Tuning a nanobody against a DUF4288 protein

The target is a DUF4288 domain-containing protein from Gammaproteobacteria, and the sequence used here may be just one domain of it.

Target sequence: MLGLVKGNDQTIGFVYYCLLCGVINMDEVNRWAEKVIGENEVSDLPDYIFDLIDFKGEVTELRRLIGLFPSWECTKAQDRAVCGIAVKRGEKLSQDDVSFNEEQALEALKKHPEIEKLFRETFPFIDL

Starting nanobody: EVQLVESGGGLVQAGGSLRLSCVASGITNPLGWRAWYRQPPGNERDWVATINPVKTGYADSVKGRFTVSRDNAKNTLYLQMNSLEPEDTATYYCWDLQDNIWGQGTLVTVSS

Co-folded model of the target and the binder:
Amino acid sequence: MLGLVKGNDQTIGFVYYCLLCGVINMDEVNRWAEKVIGENEVSDLPDYIFDLIDFKGEVTELRRLIGLFPSWECTKAQDRAVCGIAVKRGEKLSQDDVSFNEEQALEALKKHPEIEKLFRETFPFIDL
Amino acid sequence: EVQLVESGGGLVQAGGSLRLSCVASGITNPLGWRAWYRQPPGNERDWVATINPVKTGYADSVKGRFTVSRDNAKNTLYLQMNSLEPEDTATYYCWDLQDNIWGQGTLVTVSS
């Protein structure tokens, strides 16, 4: 299943999680939407996907466009692994917010290949 | 039981300041991503700020006036609100993105 709607929202949940966490940017959300449209039948897609192609608004407007509060459940170790992706992409971790460093985030990513696999499958156009 | 409890709301004159707190308990990921949202009277909830290990983010309407921070030892999220305007009047909610849990909200009223 696509994971794009209420009751089955894992895919949009992961995309939204990555956006709010600064792992991806809005242009990459736009590119992701293009990928989804290219890979699926139009009739199988919720309407908001087509609006995401050129969406440039704030996160508040994005959530309203999606029409749900998408969620993606993960463990502490998996959350740290997602931070490892941000580090791999050249981001610095905020000293005010973390009890772990960039090396520990990268190590968590190594220990959780399912997170890197999910990211690469979701955003194949991002060179990780 | 996972719970988020907001506090610090109240009545304040325009130009004033308030500091909101969100205390979290029973959260499965204490380093998880948290956000502040607000619901103005008669409107939907709007994003205000997000804090995560990579960076903070703010809605354009609050940039430069609001600061989000976190005390991980106390499992508490803060929102420092300065230069308050009547348009900031809303119920403010804390949201834990990973557990998809909301607090009960704290009302902020800014009088002109």
């Amino acid at each position: 299943m696509l994971g794009l709607v209420k009751g089955n929202d894992q895919t949009i949940g992961f995309v939204y999680y990555c956006l709010l966490c600064g792992v991806i940017n809005m242009d990459e959300v736009n590119r992701w939407a293009e990928k989804v449209i290219g890979e699926n039948e139009v009739s199988d897609l919720p309407d908001y996907i087509f609006d995401l192609i050129d969406f440039k608004g704030e996160v508040t407007e994005l959530r309203r466009l999606i029409g749900l509060f998408p969620s993606w459940e993960c463990t502490k170790a998996q959350d740290r692994a997602v931070c490892g992706i941000a580090v791999k992409r050249g981001e610095k971790l905020s000293q005010d917010d973390v009890s772990f460093n960039e090396e520990q985030a990268l190590e968590a990513l190594k220990k959780h290949p399912e997170i890197e696999k999910l990211f690469r499958e979701t955003f194949p156009f991002i060179d990780l | 039981e996972v719970q988020l409890v907001e506090s610090g709301g109240g009545l304040v004159q325009a130009g004033g300041s308030l500091r909101l707190s969100c205390v979290a308990s029973g959260i499965t990921n204490p380093l998880g991503w948290r956000a502040w949202y607000r619901q103005p009277p008669g409107n939907e909830r709007d994003w205000v700020a997000t804090i995560n290990p990579v960076k903070t983010g703010y809605a354009d309407s609050v940039k430069g006036r609001f600061t989000v921070s976190r005390d991980n030892a106390k499992n508490t999220l803060y929102l420092q609100m300065n230069s308050l305007e009547p348009e900031d009047t809303a119920t403010y909610y804390c949201w834990d993105l990973q557990d998809n849990i909301w607090g009960q909200g704290t009302l902020v009223t800014v009088s002109s």

The site on the target combines helices and loops. The helices supply Tyr16, Tyr17, Leu20 and Cys21, along with charged residues such as Arg63, Arg64, Asp79 and Arg80. The loops add Phe69 through Thr75 and several residues between Glu91 and Phe100. Numbering runs sequentially along each chain and follows no antibody scheme.

Every structure and binding verdict here comes from computation, not experiment. Each trial changes the template, meaning the best nanobody so far, and is judged against it.

Problem: The binder's Asn52, in CDR2, hydrogen-bonds to the backbone of target Leu20 and rests against Cys21. What does Asn52→Gln do?

Solution: Predicted affinity is about the same, and the template stays. The longer amide yields no reliable pose, so the fate of the hydrogen bond is unknown.

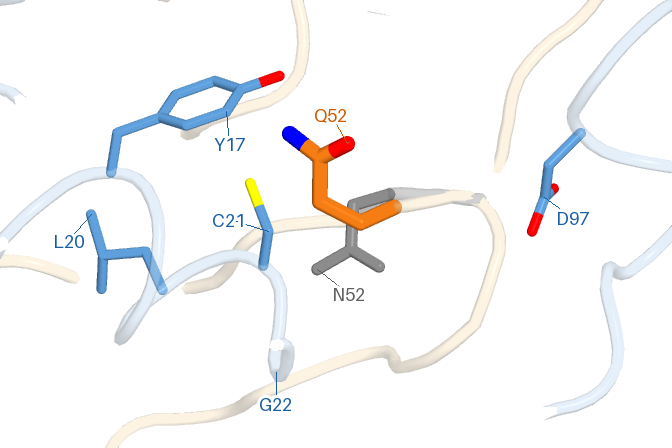
Asn52→Gln, with the old side chain gray, the new one orange, and target residues including Leu20 and Cys21 blue. Each close-up shows one of several predicted models, with close polar atoms joined by dashes; the description keeps to bonds found in a majority of the models.

Problem: Gln98, in CDR3, lies against target Tyr17 and Cys74. How does Gln98→Val fare?

Solution: The modelled interface holds level, and the change is not kept. Valine meets target Asp79 instead, and contacts gained and lost elsewhere may cancel out.

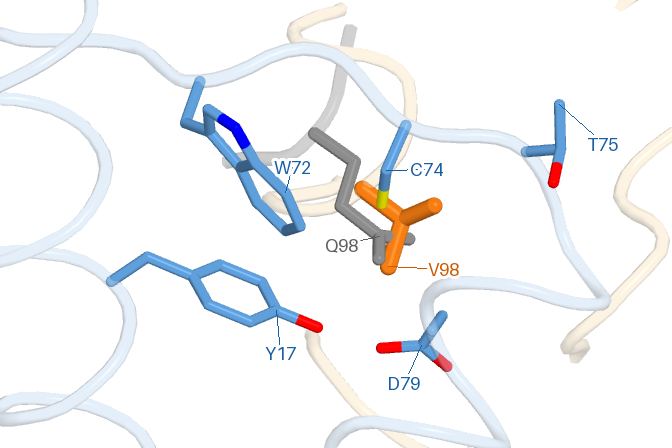
Gln98→Val with target Tyr17, Cys74 and Asp79.

Problem: Thr28, in CDR1, only grazes target Lys76. Does Thr28→Lys matter?

Solution: It is expected to make little difference, so threonine stays. The lysine finds no lasting partner and probably faces solvent.

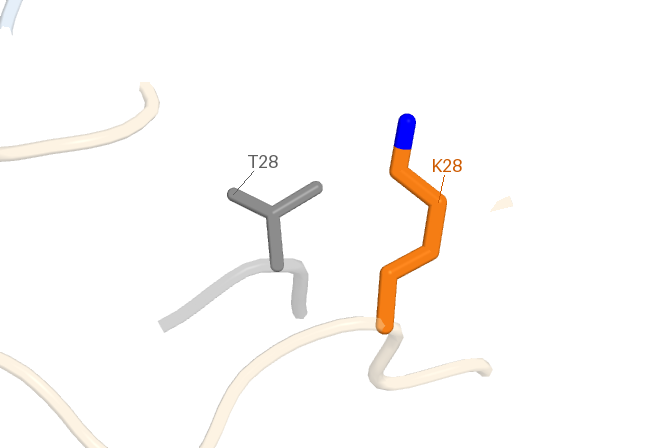
Thr28→Lys, with the old binder overlaid on the new pose and no target residue near enough to draw.

Problem: Leu31 in CDR1 touches target Phe100, and the binder's Asn100 in CDR3 touches target Ser71. What follows from Leu31→Ala with Asn100→Tyr?

Solution: The pair is expected to hurt. The variant cannot be placed with confidence, so contacts offer no explanation.

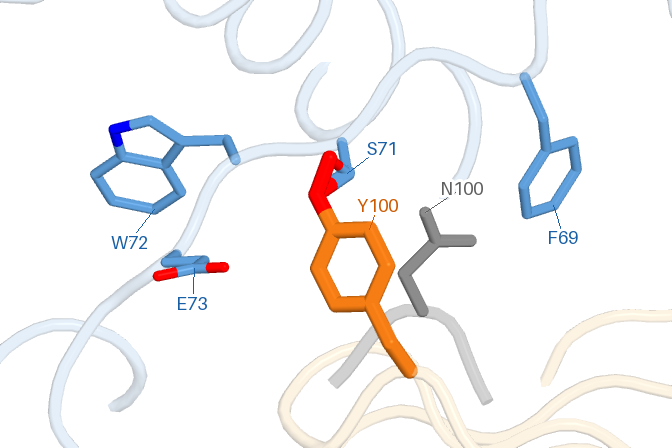
Asn100→Tyr with target Phe69, Ser71, Trp72 and Glu73.

Problem: Pro53, in CDR2, nestles against target Cys83 and Val98 and shares a backbone hydrogen bond with Ser94. What about Pro53→Thr?

Solution: The modelled interface deteriorates, and no dependable pose emerges. Proline's rigid, nonpolar ring may both fit this patch and hold the backbone in position.

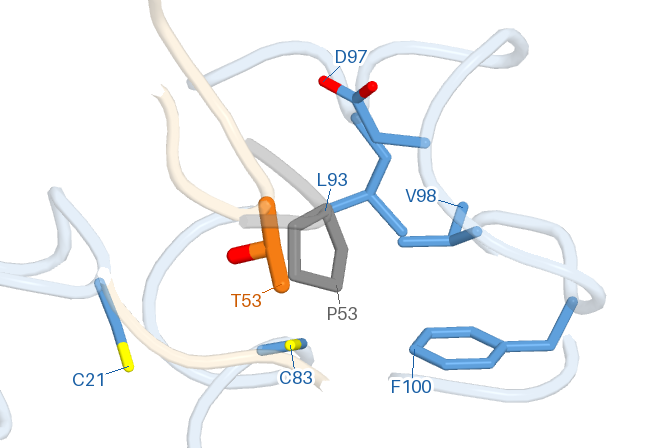
Pro53→Thr with target Cys83, Leu93, Val98 and Phe100.

Problem: The binder's Val54 contacts target Glu91, and its Leu97 contacts target Tyr17. How do Val54→Lys and Leu97→Trp perform?

Solution: Together they are expected to reduce affinity. The pose is uncertain. Both side chains grow, so crowding is possible, but neither can be singled out.

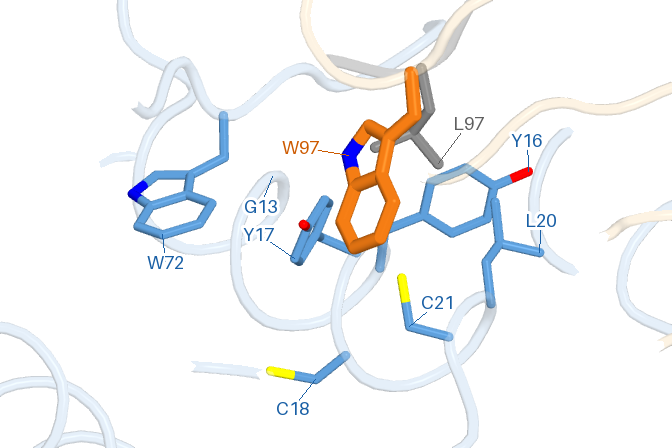
Leu97→Trp overlaid on the earlier pose, with target Tyr16, Tyr17 and Leu20.

Problem: With binder Val54 still against target Glu91, and binder Gln98 against target Tyr17 and Cys74, what do Val54→Thr and Gln98→Glu do?

Solution: The modelled interface deteriorates, with no trustworthy pose. Both changes roughly preserve shape, which suggests that added polarity or charge is responsible.

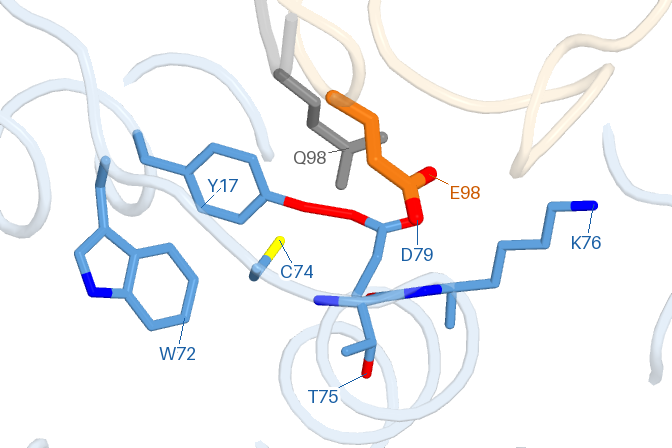
Gln98→Glu with target Tyr17, Cys74, Lys76 and Asp79.

Problem: Starting from those same contacts, what happens with Val54→Ser and Gln98→Lys?

Solution: This pair is expected to hurt, and its placement is unresolved. Losing Val54 is a common thread in these recent trials, though it never changes alone.

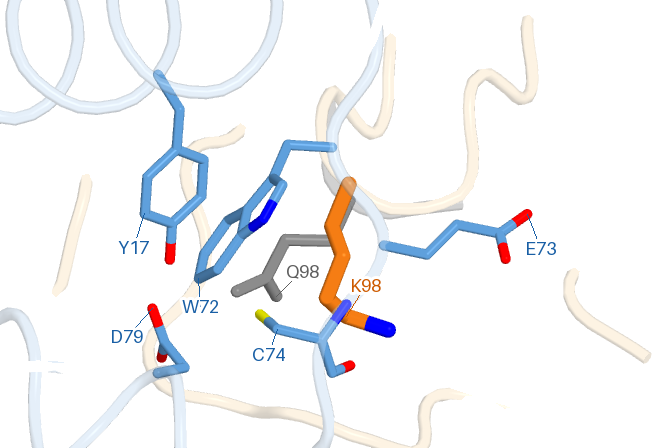
Gln98→Lys overlaid on the earlier pose, with target Tyr17, Glu73, Cys74 and Asp79.

Problem: The binder's Leu31 meets target Phe100, and its Ile51 meets target Asp97. What comes of Leu31→Phe with Ile51→Leu?

Solution: Expected affinity hardly moves, and the starting design remains the template. Phe31 lies against target Tyr17 and Asp79, Leu51 keeps Asp97, and binder Trp95 loses target Tyr16. It looks like an even trade.

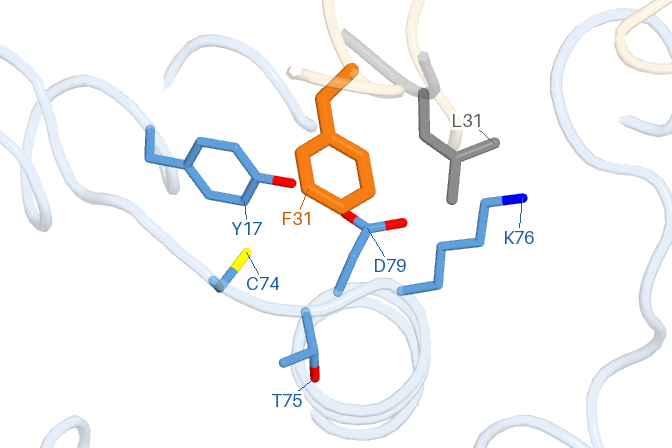
Leu31→Phe with target Tyr17 and Asp79, the old binder overlaid on the new pose.

Problem: Pro30 in CDR1 leans on target Lys76, while Thr50 in CDR2 just brushes target Leu20. What do Pro30→Asp and Thr50→Ile bring?

Solution: The modelled interface improves, and both changes enter the template. Asp30 only skims target Lys76 and Ser99, but Ile50 settles against Leu20. Binder Val54 gains target Ala86, and binder Lys55 gains target Cys21 and Gly22. A closer fit of CDR2 is a plausible reason, though the credit cannot be divided.

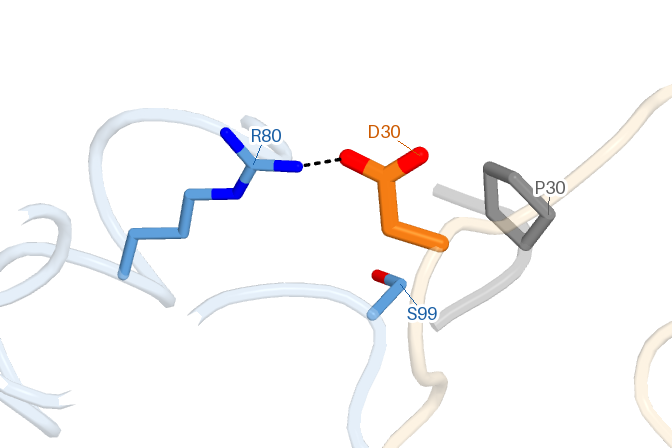
Pro30→Asp with target Arg80 and Ser99, the old binder overlaid on the new pose.

Problem: In this template, CDR1's Trp33 hydrogen-bonds to target Tyr17 and Asp79 and presses against them, Cys21 and Cys83. What does Trp33→Leu do?

Solution: It is expected to enhance affinity greatly and is carried forward. Leucine keeps target Tyr17 and Cys21 but gives up the hydrogen bonds. Elsewhere, binder Thr28 hydrogen-bonds to target Lys76 as binder Asn29 leaves it, and binder Val54 and Leu97 reach target Cys83 and Tyr16, respectively. The smaller hydrophobic side chain probably lets the surrounding loops seat better.

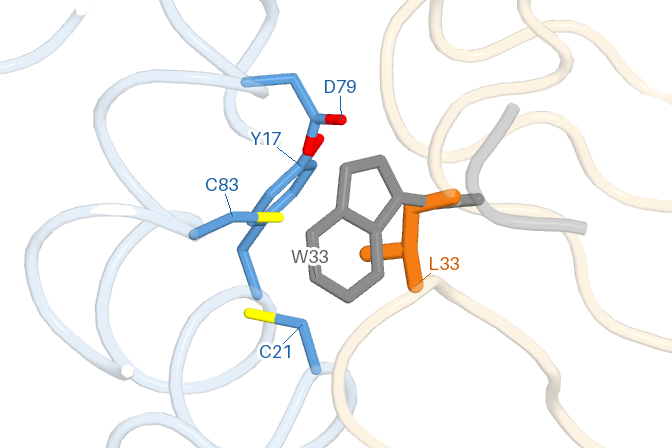
Trp33→Leu with target Tyr17, Cys21, Asp79 and Cys83.

Problem: Asp99, in CDR3, makes glancing contact with target Glu73 and Cys74. What is the effect of reversing its charge with Asp99→Lys?

Solution: The change is expected to hurt. Lysine skims target Glu73 without forming a salt bridge, and binder Thr28 loses its hydrogen bond to target Lys76, so the cost may be indirect.

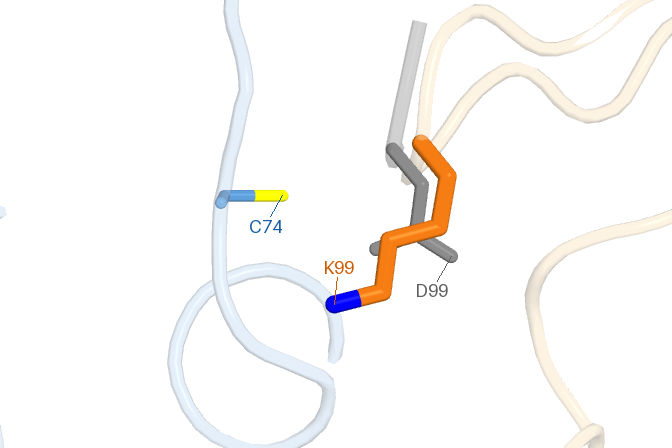
Asp99→Lys with target Cys74.

Problem: The binder's Ile50 rests on target Leu20. How does Ile50→Asn fare?

Solution: The modelled interface improves greatly, making this the new template. Asparagine keeps the contact with Leu20 and hydrogen-bonds to its backbone. Binder Gln98 gains target Tyr17, while binder Asn52 loses a bond to the backbone of target Cys21. The amide seems to supply a polar group that isoleucine lacks, with more reach than the original threonine.

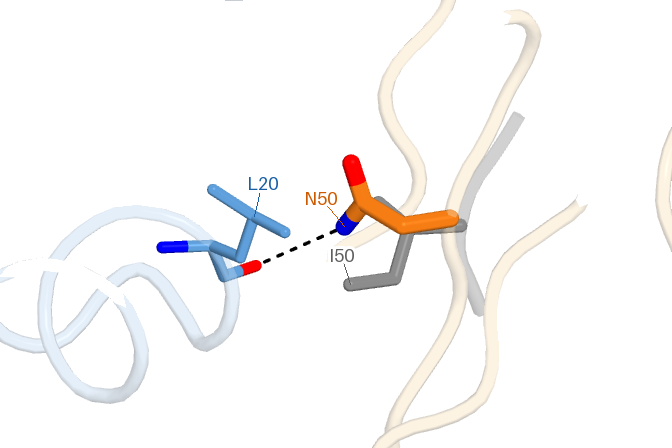
Ile50→Asn with target Leu20.

Problem: In CDR3, Leu97 touches target Tyr16 and Tyr17, while binder Asn100 hydrogen-bonds to target Ser71 and touches Glu73. What about Leu97→Met with Asn100→Lys?

Solution: The pair is expected to reduce affinity sharply. Methionine adds target Gly13, Pro70 and Ser71, and lysine trades the hydrogen bond for a salt bridge to target Asp9. However, binder Gln98 loses its hydrogen bonds to target Cys74, and binder Trp95 leaves target Tyr16. The new contacts apparently come at the price of unseating CDR3.

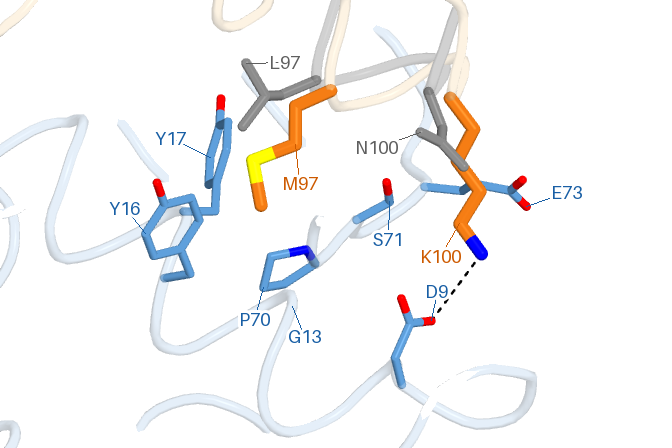
Leu97→Met and Asn100→Lys with target Asp9, Tyr16, Tyr17, Ser71 and Glu73.

Problem: Gly32 in CDR1 scarcely reaches target Asp79, and binder Asp99 grazes target Glu73 and Cys74. What do Gly32→Leu and Asp99→Tyr do?

Solution: The modelled interface deteriorates badly. Leucine meets target Lys76 and Asp79, while tyrosine only brushes Glu73. Binder Gln98 loses its backbone pairing with target Cys74, and binder Lys55 loses target Cys21. The added bulk may displace these neighbors.

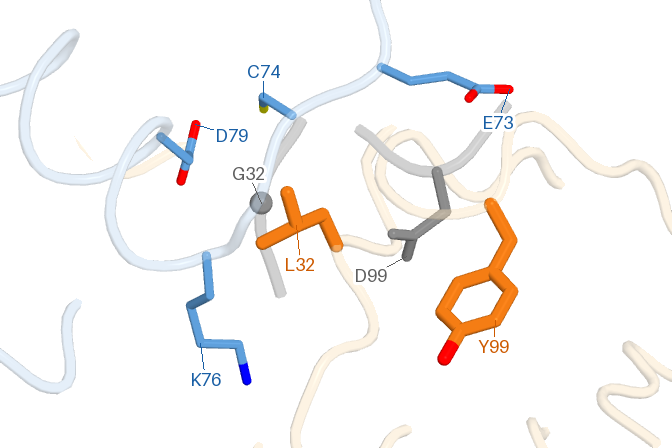
Gly32→Leu and Asp99→Tyr with target Glu73, Cys74, Lys76 and Asp79.

Problem: The binder's Asn52 now simply lies against target Cys21. What happens with Asn52→Phe?

Solution: It is expected to hurt a great deal. The ring touches target Tyr17, Leu20 and Cys21, but binder Val54 loses target Cys83. Since glutamine is roughly neutral in the starting design, the trouble may be a bulky ring wedged into a tight space.

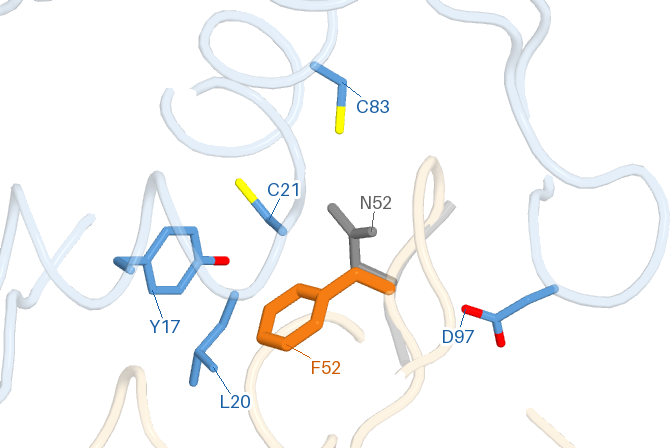
Asn52→Phe with target Tyr17, Leu20, Cys21 and Cys83.

Problem: Binder Leu33 contacts target Tyr17, Leu20 and Cys21, and binder Val54 contacts target Cys83, Ala86 and Glu91. How do Leu33→Trp and Val54→Thr perform?

Solution: The modelled interface deteriorates steeply. Of those target partners, tryptophan keeps only Cys21 and threonine only Glu91. This agrees with the earlier preference for leucine at 33, although a more polar residue at 54 may also contribute.

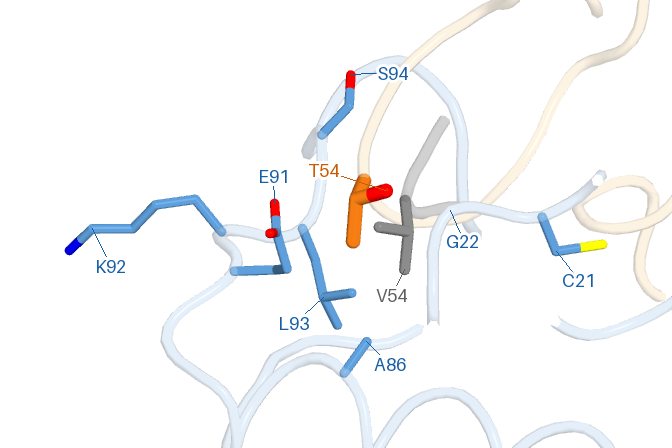
Val54→Thr with target Cys21, Ala86 and Glu91.

Problem: Binder Asp30 now forms a salt bridge with target Arg80 and a hydrogen bond with Ser99, while binder Lys55 lies along target Cys21 and Gly22. What follows from Asp30→Glu with Lys55→Arg?

Solution: Although both keep their charge, they are expected to reduce affinity greatly. Glutamate holds target Arg80 and touches Lys76 but loses Ser99. Arginine adds a hydrogen bond to target Gly22 and a salt bridge to Glu91. Meanwhile, binder Val54 leaves target Cys83 and binder Gln98 loses its backbone pairing with target Cys74, suggesting that the longer side chains shift the fit.

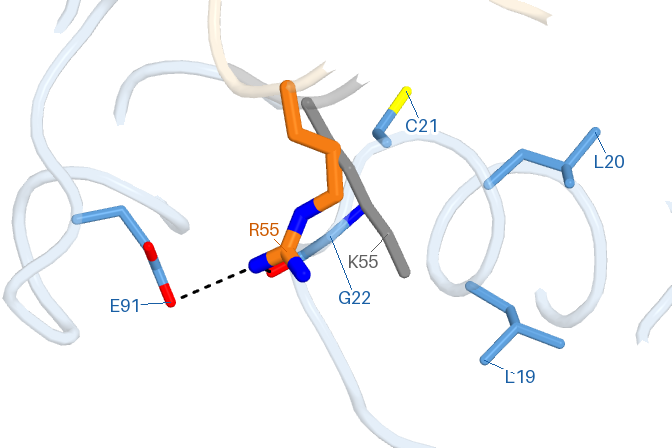
Lys55→Arg with target Cys21, Gly22 and Glu91.

Problem: Trp95, in CDR3, sits against target Tyr16 and Phe69. What does Trp95→Met do?

Solution: Predicted affinity is essentially unchanged, and the template stays. Methionine makes no persistent contact, and binder Asn100 loses its hydrogen bond to target Ser71. The contacts do not explain why this costs so little.

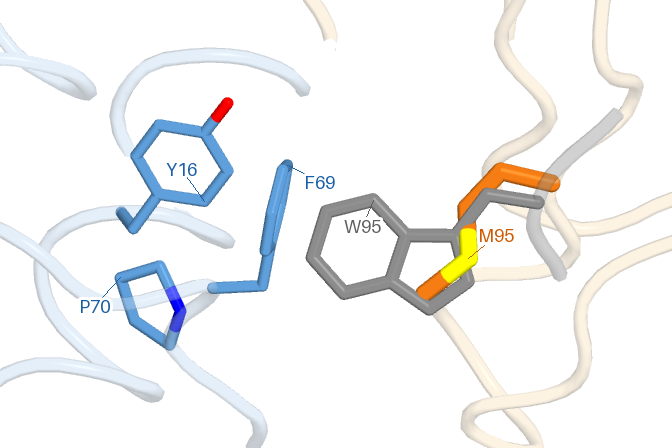
Trp95→Met with target Tyr16, Phe69 and Pro70.

The best design overall carries Pro30→Asp, Trp33→Leu and Thr50→Asn, the last by way of isoleucine. Its interface is modelled with confidence and is far better than the starting one.

Final nanobody: EVQLVESGGGLVQAGGSLRLSCVASGITNDLGLRAWYRQPPGNERDWVANINPVKTGYADSVKGRFTVSRDNAKNTLYLQMNSLEPEDTATYYCWDLQDNIWGQGTLVTVSS

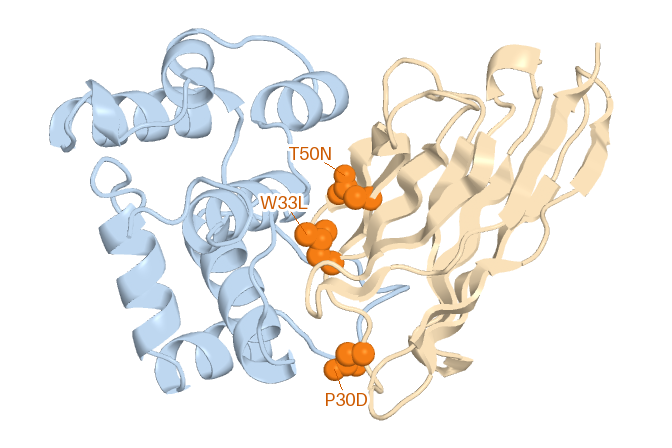
The final complex, with the target pale blue, the binder pale orange and side chains that differ from the start as orange spheres.

What does this target want from a binder? The predictions most clearly favor a close, uncrowded fit around target Tyr17, Leu20 and Cys21. That means leucine over tryptophan at binder position 33, asparagine at 50 to bond with the target backbone, and a modest amide at 52. They also favor Pro53 against target Cys83 and Val98. Binder Val54 beside target Cys83 and Ala86, and binder Asp30 beside target Arg80 and Ser99, look useful too, though that evidence comes from paired changes.

In CDR3, the favored model sets Leu97 against target Tyr16 and Tyr17, and binder Gln98 against the backbone of target Cys74, a pairing lost in several of the largest setbacks. The framework contributes untested contacts: Tyr37, Trp47 and Trp102 provide aromatic packing, while Glu44, Asp46 and Arg70 form salt bridges with target Arg63, Arg64 and Asp97, respectively.

The predictions discourage large rings at binder positions 33 and 52, threonine at 53 and lysine at 99. More broadly, they disfavor larger side chains that collect contacts of their own while loosening those of their neighbors.